A binder for this site has to cover greasy side chains on several helices while also accommodating the charged groups and exposed backbone beside them. The target is a bacterial Fic family protein, possibly a single domain of it, and the binder is an antibody Fv. All structures here are models, so every effect on binding is a prediction, not a measurement.

Target sequence: MTFPVSEQVTEQVKKLVKVLDKEMDRQEIQNKLGLSHRENFRSNYLKPALNVGFVEMTIPDKPNSSLQKYRLTILGKQLKGKL

Starting design: VH: DVQLQESGPSLVKPSQTLSLTCSVTGDSDSSLYKSWIRKFPGNRLEYMGFVVDEEITMYNPSLKSRISITRDTSKNQYYLDLNSVTTEDTATYYCANGQMAYWGQGTLVTVSA VL: DIVLTQSPATLSVTPGNSVSLSCRASQSVVFRFHWYQQKSHESPRLLIKYRKILFSGIPSRFSGSGSGTDFTLSINSVETEDFGMYFCQQGAGAPRTFGGGTKLEIK

Modelled complex:
């Protein structure tokens, strides 16, 4: 039996929120999560976390910037505190 | 692409529990949660809260002790229970996706004796 | 809570003219700031996300600007279909909050 997609994504977002501290770029986060596959990280961890509003870009006007970093929002910090 | 529809009673008596269902279809976006929002007479909007999964909820502090938001992943449904309602809870209730880009049509709930 | 104060409460405009709607936040709202339109008997419609990014299907006559505590929604050459309520919304604080709205009406 496979778990529903929403449950799997929820656990992946919780893992991302747990490891995200201060401001981190994509590679730093992927390394801390032990993930080598960029598209898996982006689709199943990063994009959902951005969509739900727990994570935000530091340069939202240029989403593909090579200088882009990510940080927890206020909501993301509240979630992290409950984990 | 995503469609949300609220359902439930349109009339609730004071002190009872207001219970609403949000049914979601067409959602291929990996959105983790749905939100509940209400609009009072006079155009004031209030964000009520959301549930991430059965374990994690985030509620507006103005509603805490009275509000419960739950989900049934097998039915792709989300539920709002608001306890001990008063006439001040009369509002149009909306569910929306987590980004609040897609909203249901809304359902007017009147609390009256 | 972060309070969003919209001004003016009502803005009367002749179609073809341009307008700007103001929203001021009680605390800095860095990125998660959005604009919604709601016409009579309709659900809110997302116009602008993240201060200035047009949502899919929204006409280019709408634009957003501002940062920190002061934000503006601009409508260039208002059309008759634009009349209705406009709300700002922030998602940076908990809880998320909405402004009190600006009614855009025909002059």
């Amino acid at each position: 039996m496979t778990f529903p997609v929403s449950e799997q994504v929820t656990e992946q977002v919780k893992k991302l929120v747990k490891v995200l501290d201060k401001e981190m770029d994509r590679q730093e986060i992927q390394n801390k999560l032990g993930l080598s596959h960029r598209e898996n990280f982006r689709s199943n961890y990063l994009k959902p976390a951005l969509n739900v509003g727990f994570v935000e870009m530091t340069i939202p006007d240029k989403p593909n910037s090579s200088l882009q970093k990510y940080r927890l929002t206020i909501l993301g910090k509240q979630l992290k505190g409950k984990l | 692409d995503v469609q949300l529809q609220e359902s439930g009673p349109s009339l609730v008596k004071p002190s009872q529990t207001l219970s609403l269902t949000c049914s979601v279809t067409g959602d291929s976006d990996s959105s983790l949660y749905k939100s509940w929002i209400r609009k009072f007479p006079g155009n004031r909007l209030e964000y009520m809260g959301f549930v991430v999964d059965e374990e994690i909820t985030m509620y507006n502090p103005s509603l805490k002790s009275r509000i419960s938001i739950t989900r049934d992943t097998s039915k792709n449904q989300y539920y709002l229970d608001l306890n001990s309602v008063t006439t001040e809870d009369t509002a149009t209730y909306y569910c929306a996706n987590g980004q609040m880009a897609y909203w249901g049509q809304g359902t007017l709930v009147t609390v009256s004796a | 809570d972060i309070v969003l104060t919209q001004s003016p409460a009502t803005l009367s405009v002749t179609p073809g003219n341009s307008v700007s709607l103001s929203c001021r936040a009680s605390q800095s709202v860095v990125f998660r700031f959005h604009w919604y339109q709601q016409k009579s008997h309709e659900s809110p419609r997302l116009l602008i996300k993240y201060r200035k990014i047009l949502f899919s299907g929204i006409p280019s006559r709408f634009s957003g600007s501002g940062s920190g505590t002061d934000f503006t929604l601009s409508i260039n050459s208002v059309e008759t279909e634009d009349f209705g309520m406009y709300f700002c919304q922030q998602g940076a604080g908990a809880p998320r909050t909405f402004g009190g709205g600006t009614k855009l009406e025909i002059k």

Residues are numbered sequentially along each chain, not by an antibody convention.

## Mutant 1: heavy-chain 99

Q: What does lysine in place of heavy-chain Gln99, in CDR-H3, do?

A: Predicted affinity falls. The glutamine rests against target Asn51, whereas the mutant has no reliable pose. A longer, charged side chain may suit this neutral polar contact poorly.

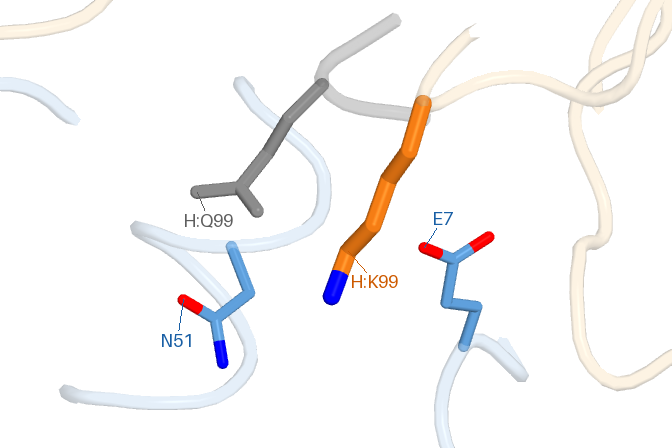
Lysine in place of heavy-chain Gln99 is shown with target Glu7 and Asn51, with the old side chain gray, the new one orange and target residues blue. Each close-up shows one of several predicted models, with close polar atoms joined by dashes; the text goes by what most predictions agree on, which may be fewer bonds.

## Mutant 2: heavy-chain 101

Q: How does aspartate in place of heavy-chain Ala101, at the base of CDR-H3, fare?

A: The calculation disfavors it. The alanine has no steady contact with the target, yet the mutant's placement becomes uncertain. The contacts do not explain why.

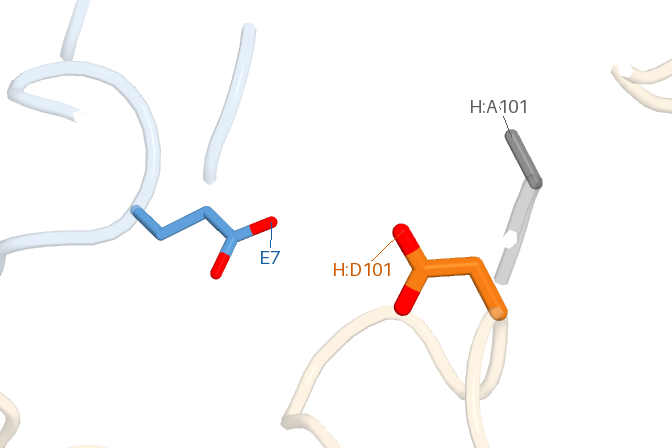
Aspartate in place of heavy-chain Ala101 is shown with target Glu7.

## Mutant 3: heavy-chain 57

Q: What follows from isoleucine in place of heavy-chain Thr57, in CDR-H2?

A: It is expected to hurt. Thr57 hydrogen-bonds to target Lys82 through its backbone, and the mutant cannot be placed with confidence. Isoleucine has the same backbone groups, so the cost may be indirect, perhaps through the loop's shape.

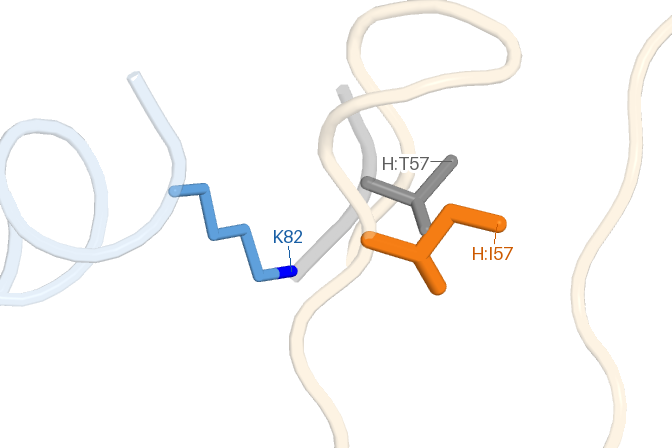
Isoleucine in place of heavy-chain Thr57 is shown with target Lys82.

## Mutant 4: light-chain 96

Q: What happens with histidine in place of light-chain Arg96, in CDR-L3?

A: The edit is disfavored by the calculation. Arginine only grazes target Val52 and Leu75, but histidine leaves the pose unresolved. Arginine's reach may matter, though such faint contacts are thin evidence.

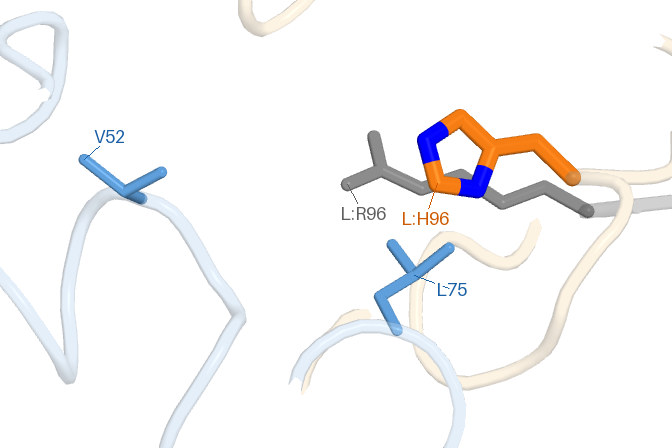
Histidine in place of light-chain Arg96 is shown with target Val52 and Leu75.

## Mutant 5: heavy-chain 32

Q: What about tyrosine in place of heavy-chain Leu32, in CDR-H1?

A: Predicted affinity falls. Leucine nestles against target Val9, Val13 and Val52, and no dependable pose emerges with tyrosine. This valine cluster probably fits a branched aliphatic group better than a broad ring with a hydroxyl.

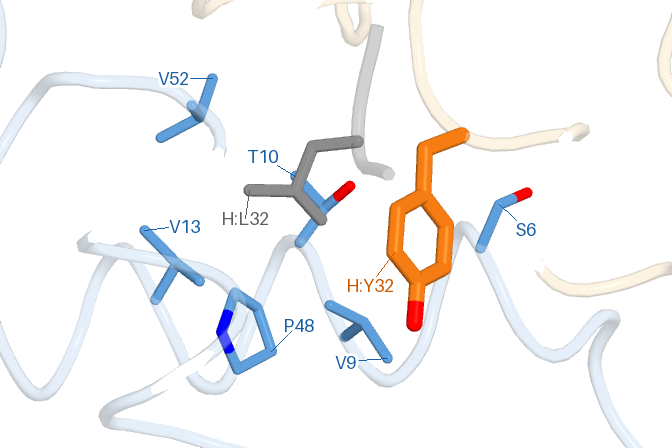
Tyrosine in place of heavy-chain Leu32 is laid onto the earlier pose, beside target Val9, Val13 and Val52.

## Mutant 6: light-chain 31

Q: What is the effect of glycine in place of light-chain Phe31, in CDR-L1?

A: The calculation disfavors this mutant. The phenyl ring lies against target Thr58 and Pro60, and without it the binder's position is uncertain. Aromatic faces stack well on proline, which glycine cannot do.

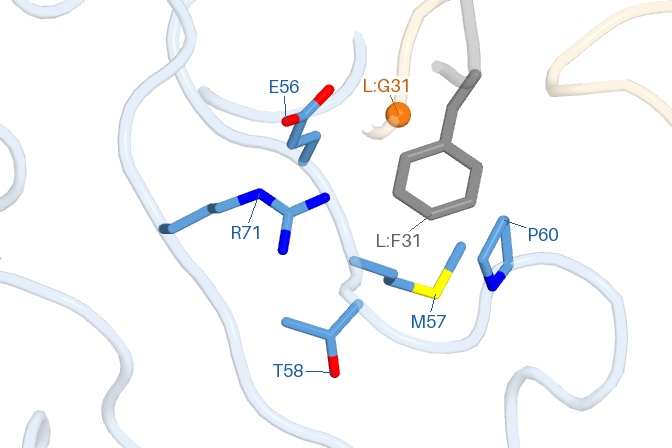
Glycine in place of light-chain Phe31 is shown with target Thr58 and Pro60.

## Mutant 7: light-chain 30 and 31

Q: How do alanine in place of light-chain Val30 and tryptophan in place of light-chain Phe31 fare together?

A: Predicted affinity is about unchanged, and neither edit is kept. Position 30 makes no steady contact in either form. Tryptophan still covers target Pro60, touching Glu56 instead of Thr58, which suggests that either aromatic ring can serve.

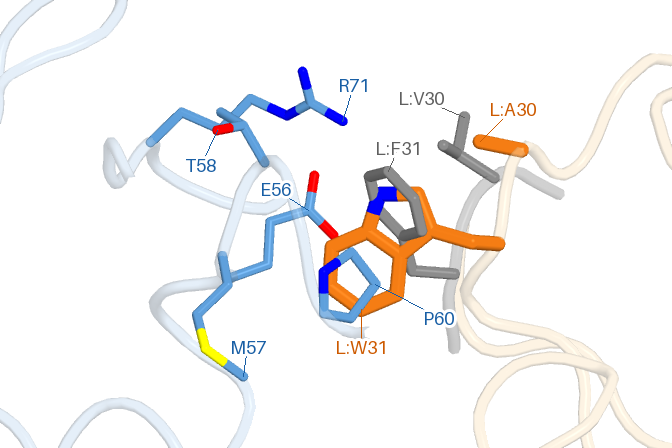
Alanine in place of light-chain Val30 and tryptophan in place of Phe31 are shown with target Glu56, Thr58 and Pro60.

## Mutant 8: heavy-chain 55

Q: What does glutamine in place of heavy-chain Glu55, in CDR-H2, do?

A: This edit is expected to hurt. The glutamate forms a salt bridge with target Lys14, and the mutant lacks a trustworthy pose. Glutamine is nearly the same shape, so the missing charge is the likely cause.

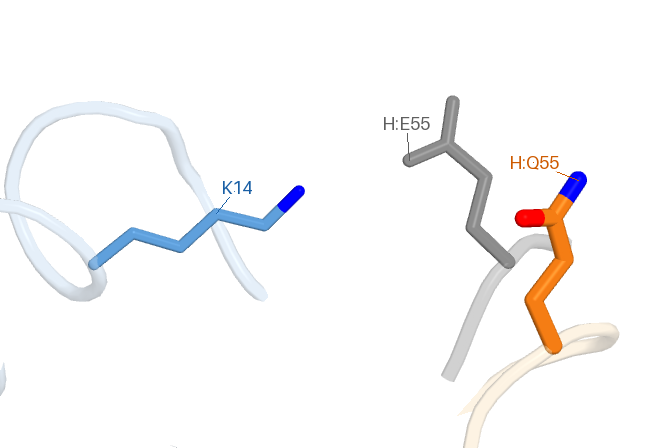
Glutamine in place of heavy-chain Glu55 is shown with target Lys14.

## Mutant 9: heavy-chain 56 and light-chain 51

Q: What comes of valine in place of heavy-chain Ile56, with aspartate in place of light-chain Arg51 in CDR-L2?

A: Predicted affinity falls. Ile56 touches target Leu79 and Arg51 pairs with target Asp61, but the mutant does not settle into a clear pose. Valine shortens a hydrophobic contact and aspartate could repel Asp61, so either may be responsible.

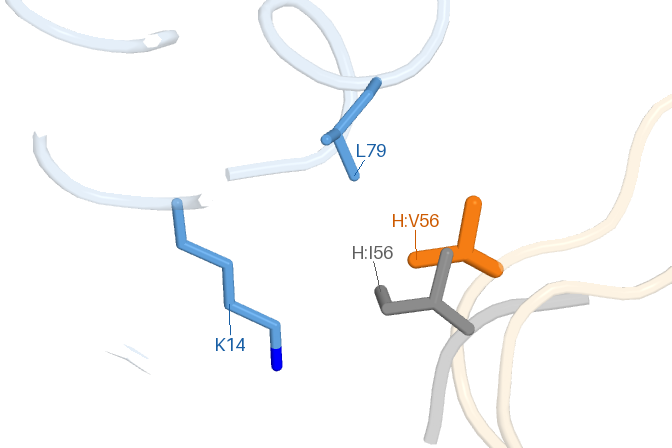
Valine in place of heavy-chain Ile56 is shown with target Lys14 and Leu79.

## Mutant 10: light-chain 32

Q: What happens with histidine in place of light-chain Arg32, in CDR-L1?

A: Predicted affinity rises sharply, and this becomes the best design so far. Like arginine, histidine lies against target Gly53 and hydrogen-bonds to the backbone of target Val55.

Elsewhere, heavy-chain Met58 gains target Leu75, and light-chain Val30 and Phe31 gain target Pro60 and Glu56, respectively. Heavy-chain Val52 loses target Phe54. A compact ring may make the same hydrogen bond while letting its neighbors sit closer.

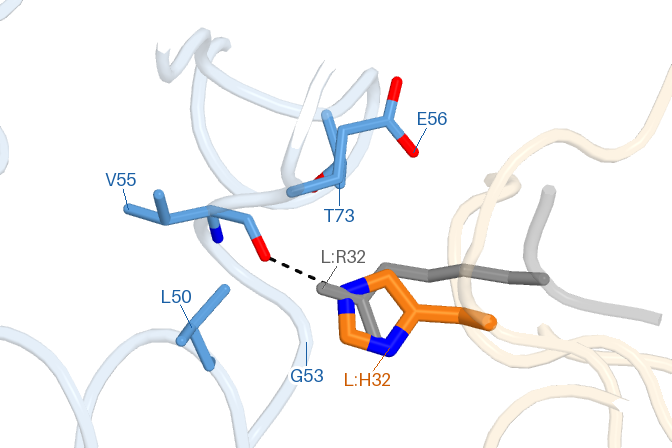
Histidine in place of light-chain Arg32 is shown with target Gly53 and Val55.

## Mutant 11: heavy-chain 58 and 99

Q: How does the design respond to tyrosine in place of heavy-chain Met58 and lysine in place of heavy-chain Gln99?

A: The calculation strongly disfavors the pair. Met58 lies along target Leu75, Gln78, Leu79 and Lys82, Gln99 meets target Asn51, and the mutant has no convincing pose. A rigid ring may follow that helix less well than flexible methionine, but the lysine was already disfavored alone, so tyrosine's share is unknown.

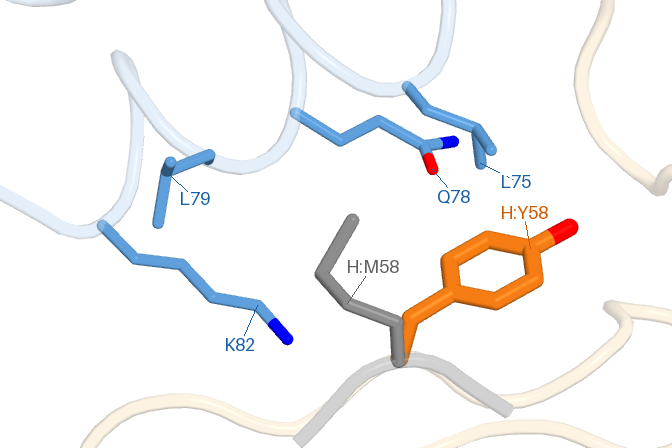
Tyrosine in place of heavy-chain Met58 is shown with target Leu75, Gln78, Leu79 and Lys82.

## Mutant 12: heavy-chain 32 and light-chain 96

Q: What about glycine in place of heavy-chain Leu32 and phenylalanine in place of light-chain Arg96?

A: Together they are expected to hurt badly. Leucine's packing on target Val9 and Thr10 dwindles to a brush with Glu7, Gln8 and Val9. Phenylalanine touches target Leu75 but gives up the hydrogen bond that Arg96 now makes to the backbone of target Val52.

The binder shifts, forming hydrogen bonds to target Glu7, Val9 and Asn51. These apparently cannot offset the losses, which also include heavy-chain Phe50 against target Phe54 and the bond from light-chain His32 to target Val55.

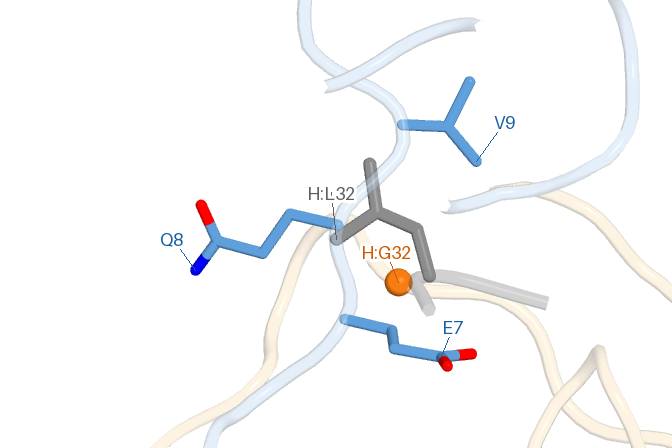
Glycine in place of heavy-chain Leu32 is shown with target Glu7, Gln8 and Val9, with the old binder laid onto the new pose.

## Mutant 13: light-chain 31 and 92

Q: What follows from lysine in place of light-chain Phe31 and glutamate in place of light-chain Ala92, in CDR-L3?

A: Predicted affinity falls steeply. Phe31 now covers target Leu50, Glu56, Met57 and Pro60, while Ala92 touches target Thr73 and makes a backbone-to-backbone hydrogen bond with Leu75. The mutant's pose is unreliable, and either new charge could disturb these close contacts.

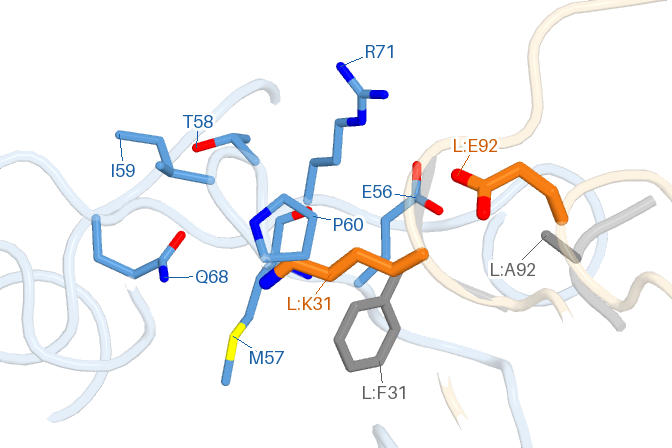
Lysine in place of light-chain Phe31 and glutamate in place of Ala92 are laid onto the earlier pose, with target Glu56, Met57 and Pro60.

## Mutant 14: light-chain 31

Q: What does lysine in place of light-chain Phe31 do alone?

A: It is strongly disfavored by the calculation. The ring's packing around target Pro60 again gives way to an uncertain pose, so lysine suffices without the glutamate. Despite nearby target Glu56, the glycine, tryptophan and lysine results all suggest a preference for an aromatic face.

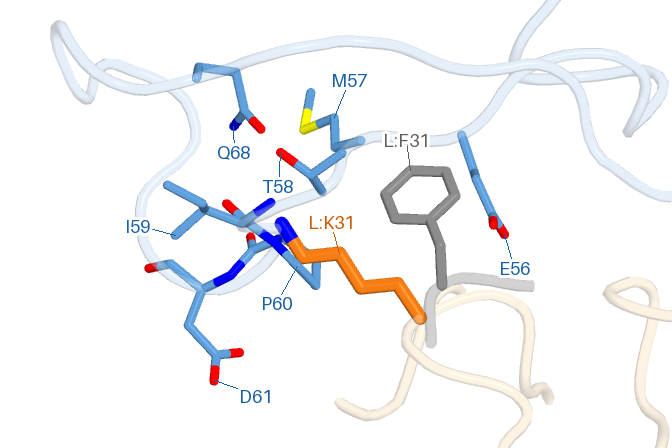
Lysine in place of light-chain Phe31 is laid onto the earlier pose, with target Glu56, Met57 and Pro60.

## Mutant 15: heavy-chain 56

Q: How does leucine in place of heavy-chain Ile56 fare?

A: The calculation sees little difference, and isoleucine stays. Leucine keeps the contact with target Leu79 and adds Lys14 and Phe54. Either isomer seems adequate, and extra contacts need not raise predicted affinity.

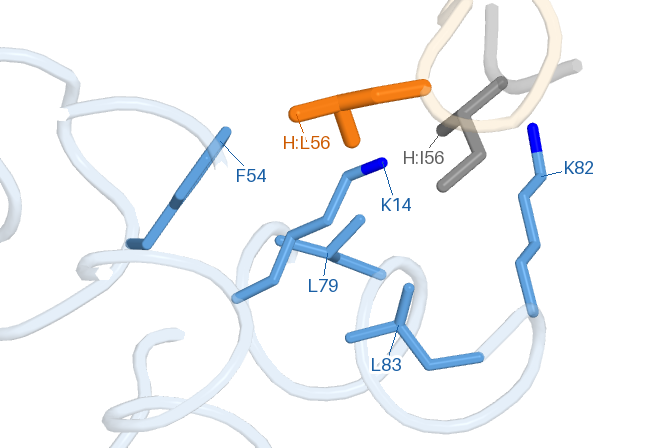
Leucine in place of heavy-chain Ile56 is shown with target Lys14, Phe54 and Leu79.

## Mutant 16: light-chain 32 and 94

Q: What comes of serine in place of light-chain His32 and tryptophan in place of light-chain Ala94, in CDR-L3?

A: The pair is expected to hurt a great deal. His32 engages target Gly53 and Val55, Ala94 sits against target Leu75, and the mutant cannot be positioned reliably. Serine may be too short to reach the backbone, or tryptophan too bulky for its space.

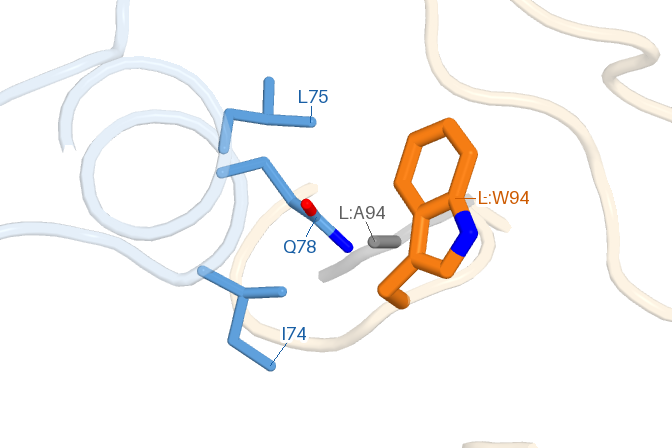
Tryptophan in place of light-chain Ala94 is shown with target Ile74, Leu75 and Gln78.

## Mutant 17: heavy-chain 33

Q: What is the effect of isoleucine in place of heavy-chain Tyr33, in CDR-H1?

A: It is favored by the calculation and joins the best design so far. Both side chains press on target Val52 and Phe54. Heavy-chain Leu32 trades target Thr10 for Glu7, and heavy-chain Val52 gains target Lys14. A smaller, nonpolar group may fit this hydrophobic patch better, though the contacts alone do not establish that.

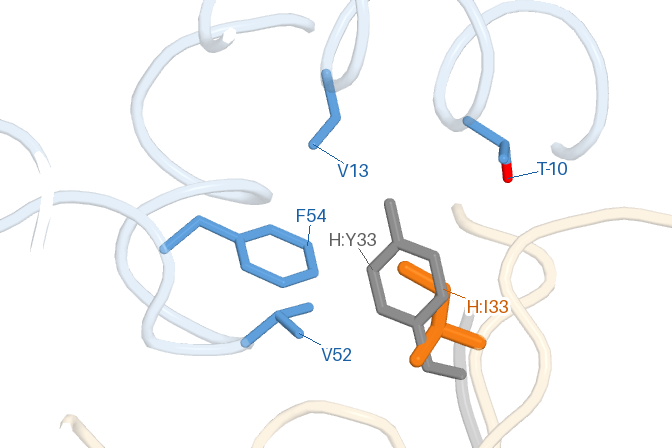
Isoleucine in place of heavy-chain Tyr33 is shown with target Val52 and Phe54.

## Mutant 18: heavy-chain 52 and light-chain 55

Q: What happens with leucine in place of heavy-chain Val52, in CDR-H2, and glutamate in place of light-chain Phe55, beside CDR-L2?

A: Predicted affinity rises, and both edits are kept. Leucine retains target Leu79 and exchanges Lys14 for Thr10, while light-chain position 55 has no steady target contact before or after. Heavy-chain Leu32 moves from target Ser6 and Glu7 onto Val9, Thr10 and Val13, although heavy-chain Ile33 loses target Phe54. Better hydrophobic packing is a plausible reason, but neither edit is tested alone.

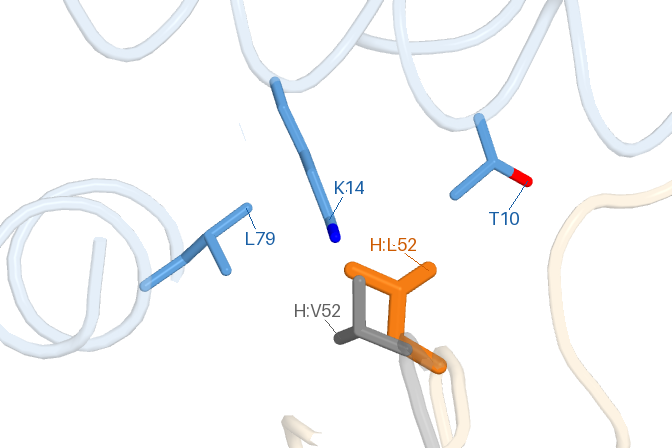
Leucine in place of heavy-chain Val52 is shown with target Thr10, Lys14 and Leu79.

## What this target wants

The best design overall carries heavy-chain Ile33 and Leu52 with light-chain His32 and Glu55. Its modeled interface is confident, and its predicted affinity is far above the starting design's.

Final design: VH: DVQLQESGPSLVKPSQTLSLTCSVTGDSDSSLIKSWIRKFPGNRLEYMGFVLDEEITMYNPSLKSRISITRDTSKNQYYLDLNSVTTEDTATYYCANGQMAYWGQGTLVTVSA VL: DIVLTQSPATLSVTPGNSVSLSCRASQSVVFHFHWYQQKSHESPRLLIKYRKILESGIPSRFSGSGSGTDFTLSINSVETEDFGMYFCQQGAGAPRTFGGGTKLEIK

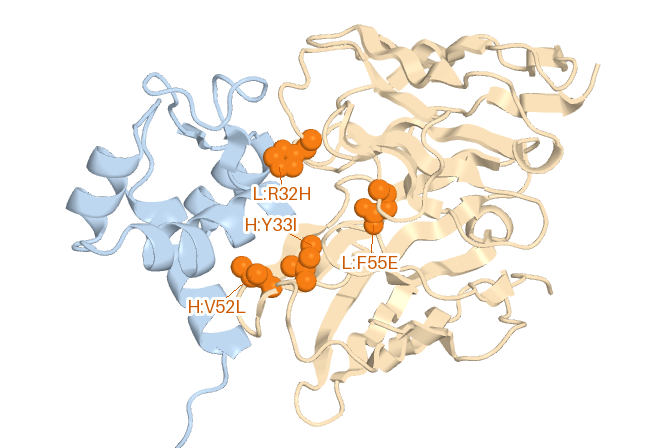
The final complex is shown with the target pale blue, the binder pale orange and the side chains that differ from the start as orange spheres.

On the heavy chain, the predictions favor medium-sized aliphatic groups: Leu32 and Ile33 against the target's valine cluster, and Leu52 and either isoleucine or leucine at 56 against target Leu79. Phe50 and Met58 extend this packing to target Phe54 and Leu75, and neutral Gln99 meets target Asn51.

On the light chain, they favor an aromatic ring at 31 over target Pro60 and histidine at 32 beside Gly53, where it ends up hydrogen-bonding to the backbone of target Leu50. Light-chain Arg96 bonds to the backbone of target Val52, while small Ala92 and Ala94 allow a close approach to target Leu75.

The favored design also matches charges, with heavy-chain Asp53 at target Lys14, despite nearby target Glu11, and light-chain Arg51 and Lys52 at target Asp61.

The predictions argue against glycine or lysine at light-chain 31 and histidine at light-chain 96. On the heavy chain, they disfavor tyrosine at 32, glutamine at 55, isoleucine at 57, lysine at 99 and aspartate at 101.